# Design review of a minibinder against a Hyphomicrobiales protein

The target is a Hyphomicrobiales protein annotated as D-arabinose 5-phosphate, and the chain used here may be a single domain of it.

Target sequence: MGASLMHVADVMHTGERLPLVAKGTPMPEAITVLSRKHFGCVGVLDEDGRLCGIVTEGDMARNLTRNLSELDVDDIMTRTPKTVKPTVLATAALALLNQHHIGALIVIDDDRRPVGLVHFHDLLRIGVA

Starting binder, 63 residues: SKINKYAAPRKLFEEEFGPLAEGTEISAKDPDGKERVYRAVRVEYPDSDDEWDLVEFELERIQ

The site joins the target's N-terminal loop (Ala3 to His7), a second loop (Thr87 to Leu89) and the helix bearing Ala92 and Leu96. The binder's first strand forms backbone hydrogen bonds with both loops, and its second strand pairs with the N-terminal one. All structures and changes in binding described here come from computation, and none has been checked by experiment. Each trial is compared with the parent sequence, the best design up to that point.

1. W52F is predicted to be advantageous. In a binder loop, Trp52 lies against the target's Leu96 and Gln99. Phe52 keeps Leu96 and trades Gln99 for Lys82, His100 and Leu105, while the binder's Glu51 gains a hydrogen bond to His100 and its Leu12 leaves Ala95. The smaller, wholly nonpolar ring probably fits better among these side chains. W52F enters the parent sequence.

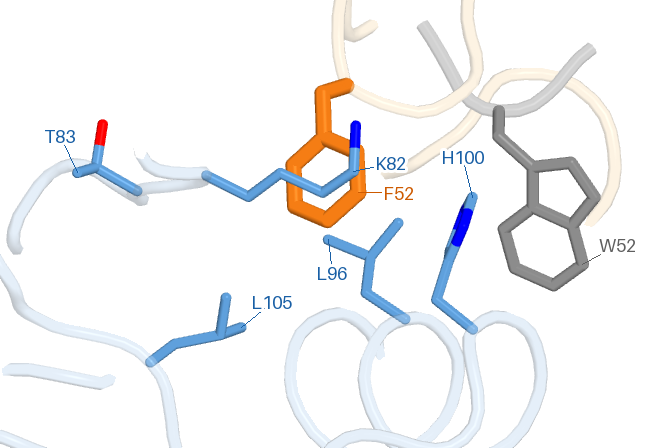
W52F near the target's Lys82, Leu96, His100 and Leu105, with the old binder laid onto the new pose, the old side chain gray, the new one orange and target residues blue. These views use one predicted model apiece and draw its polar contacts as dashes; the text follows the consensus of the predictions, so the two can differ.

2. E22K is predicted to be tolerated, scoring level with the parent sequence. Neither residue at this binder loop position keeps in touch with the target, which may be why reversing the charge matters so little. Elsewhere, the binder's Phe17 picks up the target's Leu5 and Leu89, and Glu16 leaves Met1. The mutation is not kept.

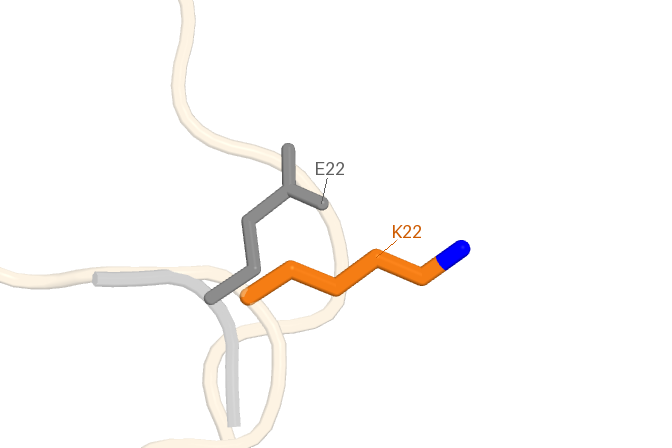
E22K, with no target residue near enough to draw.

3. K5N/F52M scores below the parent sequence. The binder's Asn5 preserves the backbone hydrogen bond that Lys5 makes to the target's His7. Met52 holds only Leu96, giving up Lys82, His100 and Leu105, and the bond from Glu51 to His100 disappears. A flexible chain seems a poor substitute for the ring, though the two mutations are not separated here. Both are dropped.

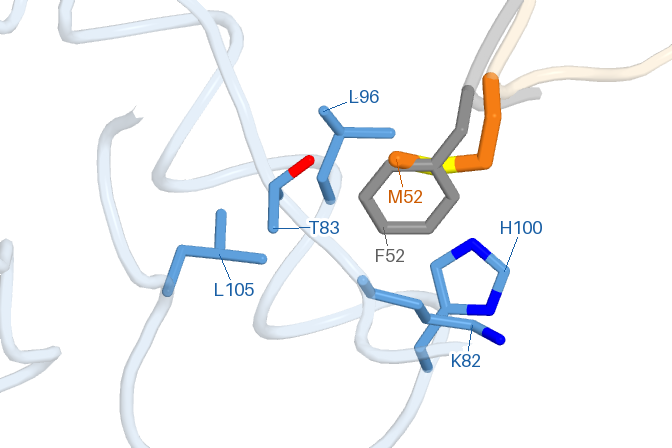
F52M with the target's Lys82, Leu96, His100 and Leu105.

4. E35V/Y45W scores above the parent sequence. Glu35, in the binder's third strand, only grazes the target's Met1, and Val35 has no lasting contact. Loop position 45 stays off the target as either tyrosine or tryptophan. The binder's Phe17 gains Leu89 and Glu16 loses Met1, but both shifts also occur in trial 2 without benefit, so the contacts do not explain the gain. The mutations are carried forward as a pair.

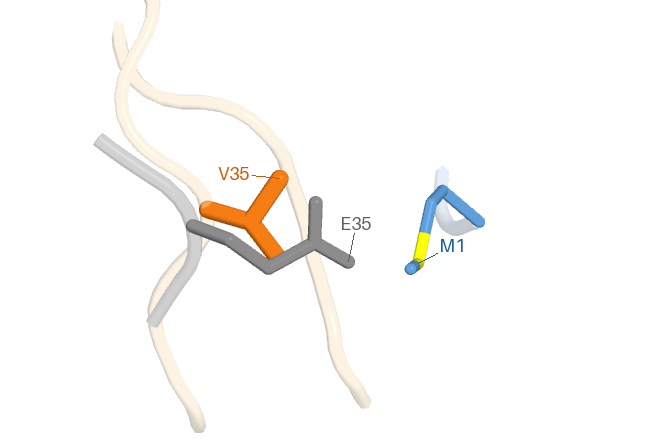
E35V with the target's Met1.

5. Y6R/P9V is predicted to be severely damaging. In the parent sequence, Tyr6 of the binder's first strand rests against the target's Leu5, His7 and Leu89, and Pro9 in the following loop covers Ala92 and Leu96. The variant cannot be placed reliably on the target. A charge among leucines or the loss of proline's rigidity could each be responsible, and neither mutation is kept.

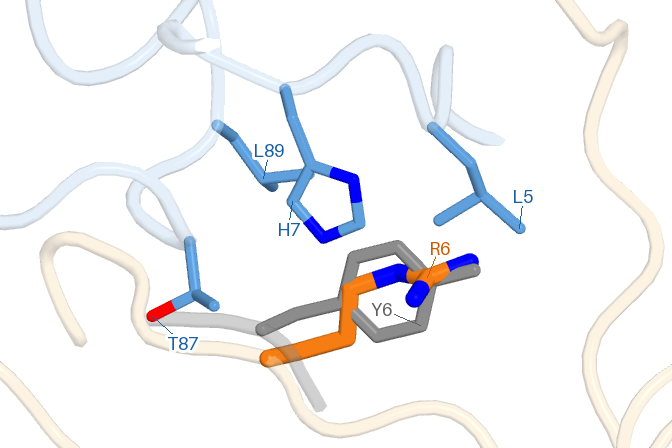
Y6R laid onto the earlier design's pose, beside the target's Leu5, His7, Thr87 and Leu89.

6. F57Y scores far below the parent sequence. Either ring, on the binder's fourth strand, merely brushes the target's Leu89, and the only loss is the contact between the binder's Phe17 and that leucine. This hardly accounts for so large a drop. The added hydroxyl may disturb nonpolar packing just behind the interface. Phe57 stays.

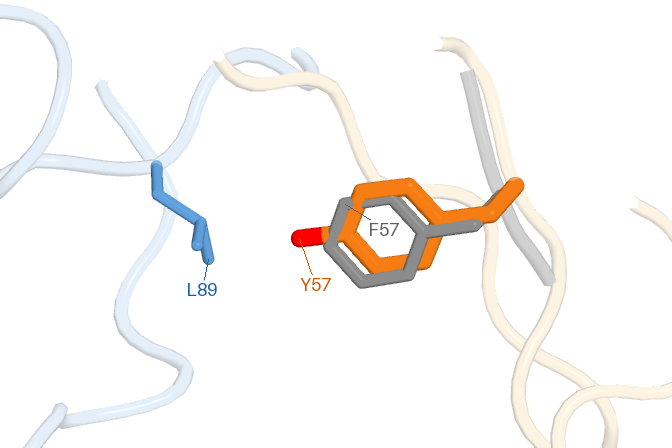
F57Y with the target's Leu89.

7. With P31A, predicted binding is about unchanged. Pro31, in the loop after the binder's second strand, touches the target's Leu5 and Met6, whereas Ala31 reaches only Met6. The lost contact appears dispensable, perhaps because several other binder residues surround Leu5. The parent sequence keeps its proline.

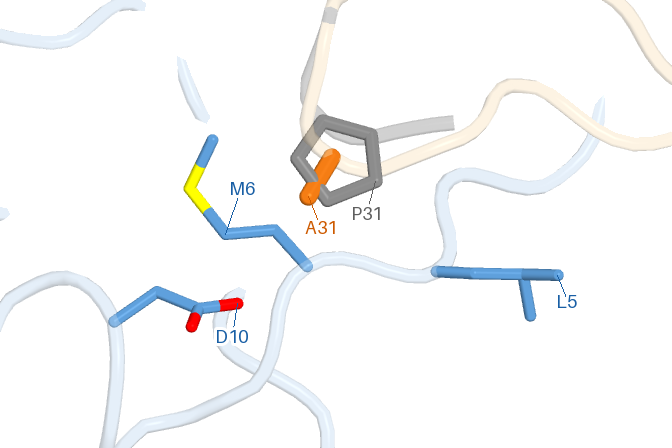
P31A with the target's Leu5, Met6 and Asp10.

8. Y6I is predicted to be highly damaging. With the binder's Tyr6 no longer spanning the target's Leu5, His7 and Leu89, no dependable binding pose emerges. This single mutation shows that the prediction hinges on position 6 and that hydrophobicity alone is not enough. A short, branched side chain probably cannot bridge the two target loops as the flat ring does. Tyr6 is retained.

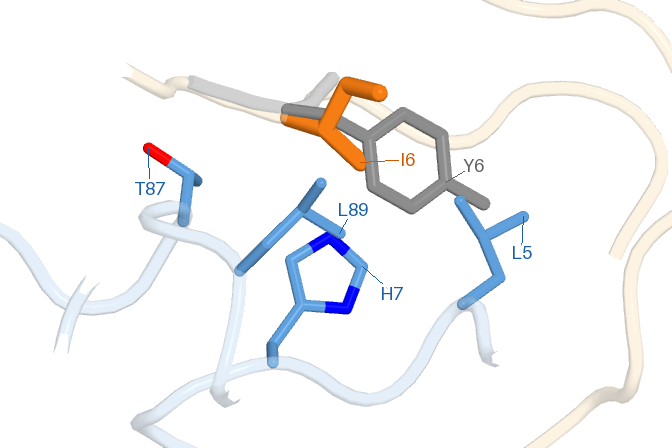
Y6I with the target's Leu5, His7, Thr87 and Leu89.

9. A8T is predicted to be advantageous. Ala8, in the binder's first strand, sits at the edge of contact with the target's Leu89 and Ala92, while Thr8 settles against Leu89. The binder's Lys5 also gains Thr87, and Phe17 gains Leu5. Threonine favors strands and offers a little more surface, so it plausibly steadies this segment while filling a small gap. A8T joins the parent sequence.

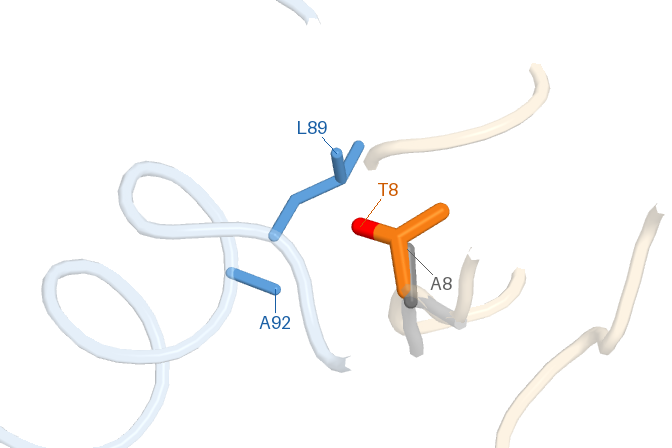
A8T with the target's Leu89 and Ala92.

10. S48T makes no clear difference to the prediction. This binder loop position has no persistent contact with the target before or after, so the extra methyl group presumably has nothing to engage. Ser48 remains.

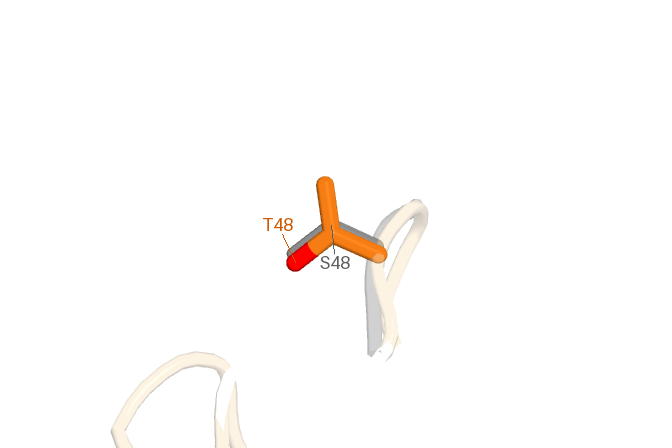
S48T, with no target residue within drawing range.

11. L54Y is predicted to be damaging. Leu54, in a binder loop, touches the target's Val88. Tyr54 keeps that contact, adds Val84, Lys85 and Leu96, and hydrogen-bonds to the backbone of Thr83. The binder's Glu56 also forms a salt bridge with Lys85, and Glu51 meets Leu96. However, the binder's Lys5, Pro9 and Phe17 lose Thr87, Ala92 and Ala3 respectively. The larger ring may tip the binder away from its established contacts at a cost the new ones do not repay. Leu54 stays.

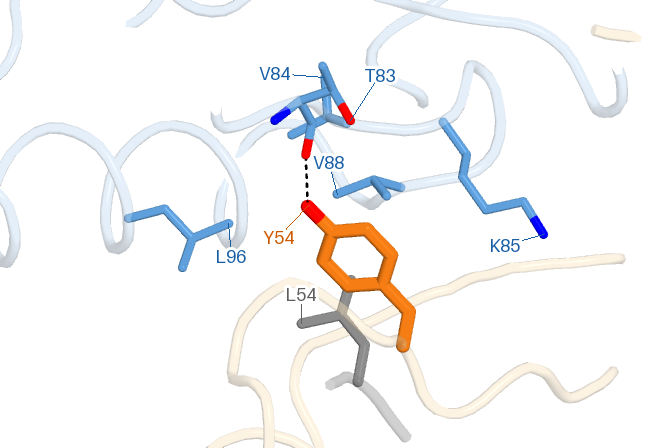
L54Y with the target's Thr83, Val84, Lys85, Val88 and Leu96.

12. A28F scores below the parent sequence. Like alanine, Phe28 in the binder's second strand contacts the target's Leu5. Its neighbor Lys29, though, loses the backbone hydrogen bonds to Ala3 and Leu5, and Phe17 loses Ala3. The added bulk probably holds the target's N-terminal loop too far away to pair with the strand. The mutation is discarded.

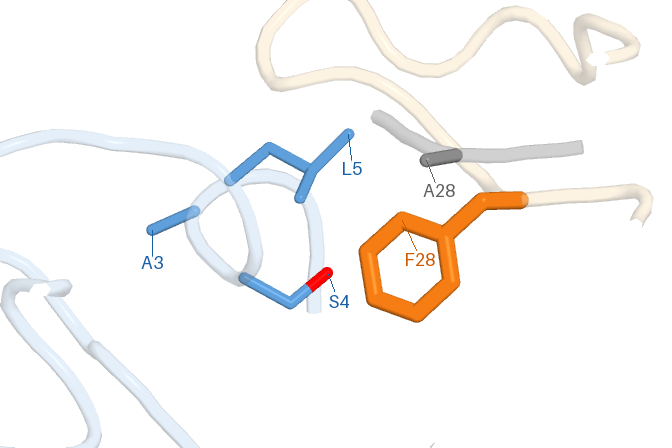
A28F with the target's Ala3, Ser4 and Leu5.

13. For L12Y/A28I, the predicted damage is large. In the binder's helix, Leu12 lies against the target's Thr91 and Ala92, whereas Tyr12 meets Ala95 instead. The binder's Phe52 gains Gln99 and Lys5 loses Thr87. Ile28 still touches Leu5, but Lys29 again loses its backbone bonds to Ala3 and Leu5. That repeat suggests position 28 has little spare room, although the share of the drop due to each mutation is unknown. Neither is adopted.

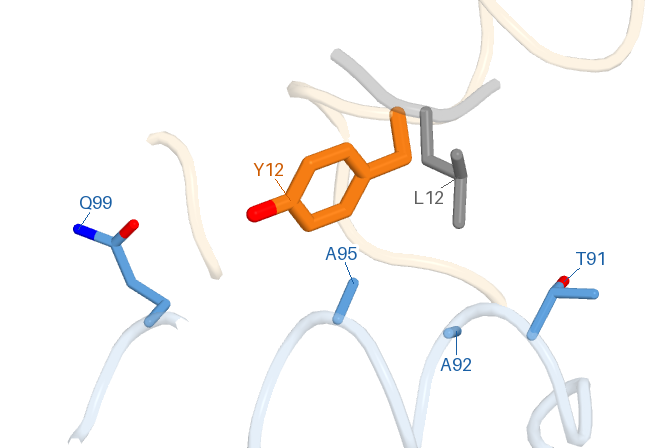
L12Y with the target's Thr91, Ala92, Ala95 and Gln99.

14. K29W/F57Q falls far below the parent sequence in the prediction. The binder's Trp29 keeps the backbone bonds to the target's Ala3 and Leu5 and adds contact with Gly2, Ala3 and Ser4. Gln57 loses phenylalanine's faint touch on Leu89. The binder's Glu56 gains a hydrogen bond to Thr87, but Lys5 leaves that residue and Pro9 leaves Ala92 and Leu96. Together with trial 6, this suggests that polarity at position 57 is unwelcome, though Trp29 may contribute. Both mutations are dropped.

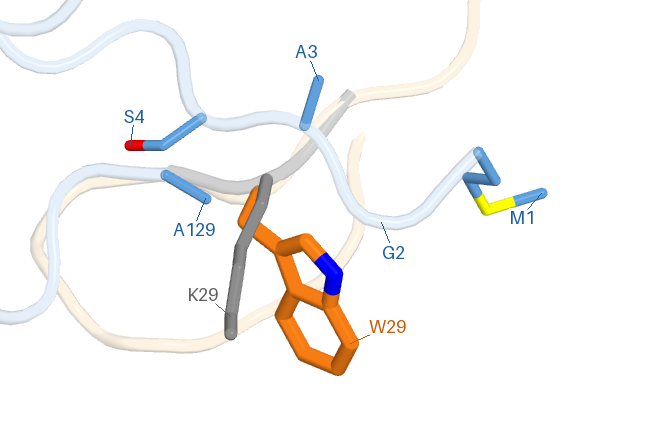
K29W with the target's Gly2, Ala3 and Ser4.

15. Y6W/E16N is predicted to be strongly damaging. The binder's Trp6 keeps tyrosine's partners, Leu5, His7 and Leu89, and adds Met6. In the binder's helix, Glu16 skims the target's Ala3 and Thr91, while Asn16 contacts Met1. The binder's Ser1 gains a backbone hydrogen bond to Asp10, but Phe17 loses Ala3, Leu5 and Leu89. Either the larger ring or the altered helix could displace Phe17. The parent sequence is unchanged.

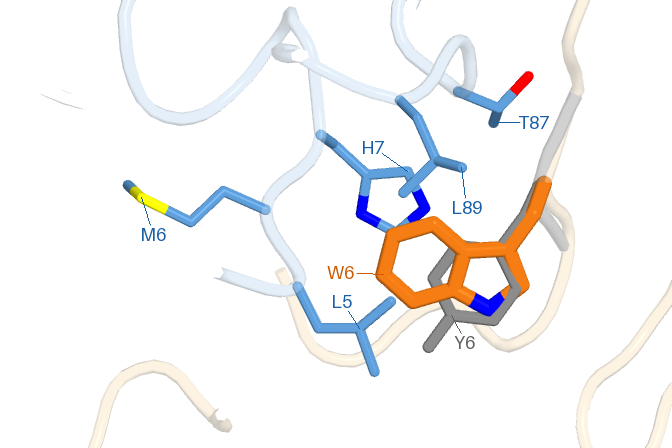
Y6W with the target's Leu5, Met6, His7 and Leu89.

16. F52K scores far below the parent sequence. The binder's Lys52 touches only the target's Gln99, abandoning Lys82, Leu96, His100 and Leu105. The binder's Glu16 gains a hydrogen bond to Thr91, but Glu51 loses its bond to His100, Pro9 loses Leu96 and Lys5 loses Thr87. A positive charge probably suits neither the leucines nor the nearby Lys82. Phe52 is kept.

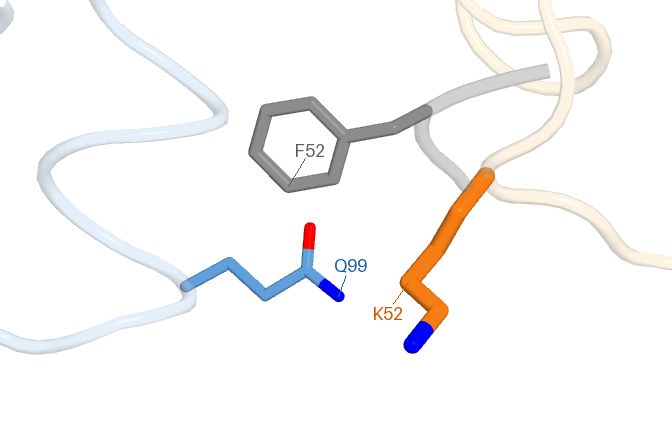
F52K with the target's Gln99, the old binder laid onto the new pose.

The best design overall comes from trial 9 and carries A8T/E35V/Y45W/W52F. It scores far above the starting binder, and its interface is predicted with confidence.

Final sequence: SKINKYATPRKLFEEEFGPLAEGTEISAKDPDGKVRVYRAVRVEWPDSDDEFDLVEFELERIQ

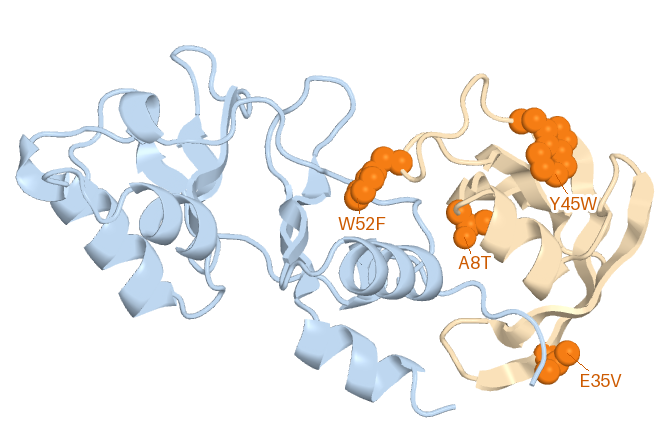
The whole final complex, with the target pale blue, the binder pale orange and the side chains that differ from the start as orange spheres.

Against this target, the predictions favor backbone pairing supported by closely fitted, mostly nonpolar side chains. The binder's Ala7 pairs with the target's Thr87 and Leu89, Lys29 pairs with Ala3 and Leu5, and Lys5 bonds through the backbone to His7. Between the target's loops, the preferred residues are tyrosine at binder position 6, threonine at 8 and a small alanine at 28, with Phe17 covering Leu5 and Leu89. Along the target's helix, the favored design has Pro9, Leu12 and a compact nonpolar ring at 52 that reaches Leu96, His100 and Leu105. Leucine at 54 and phenylalanine at 57 are preferred over tyrosine, while the substitutions tried at 22, 31 and 48 matter little.

The predictions argue against replacing Tyr6, adding bulk at 28 or 54, adding polarity at 57, and placing a flexible or charged chain at 52. They also give little reason to pursue new contacts that come at the expense of the backbone pairing or the packing around the target's Leu5, Leu89 and Leu96.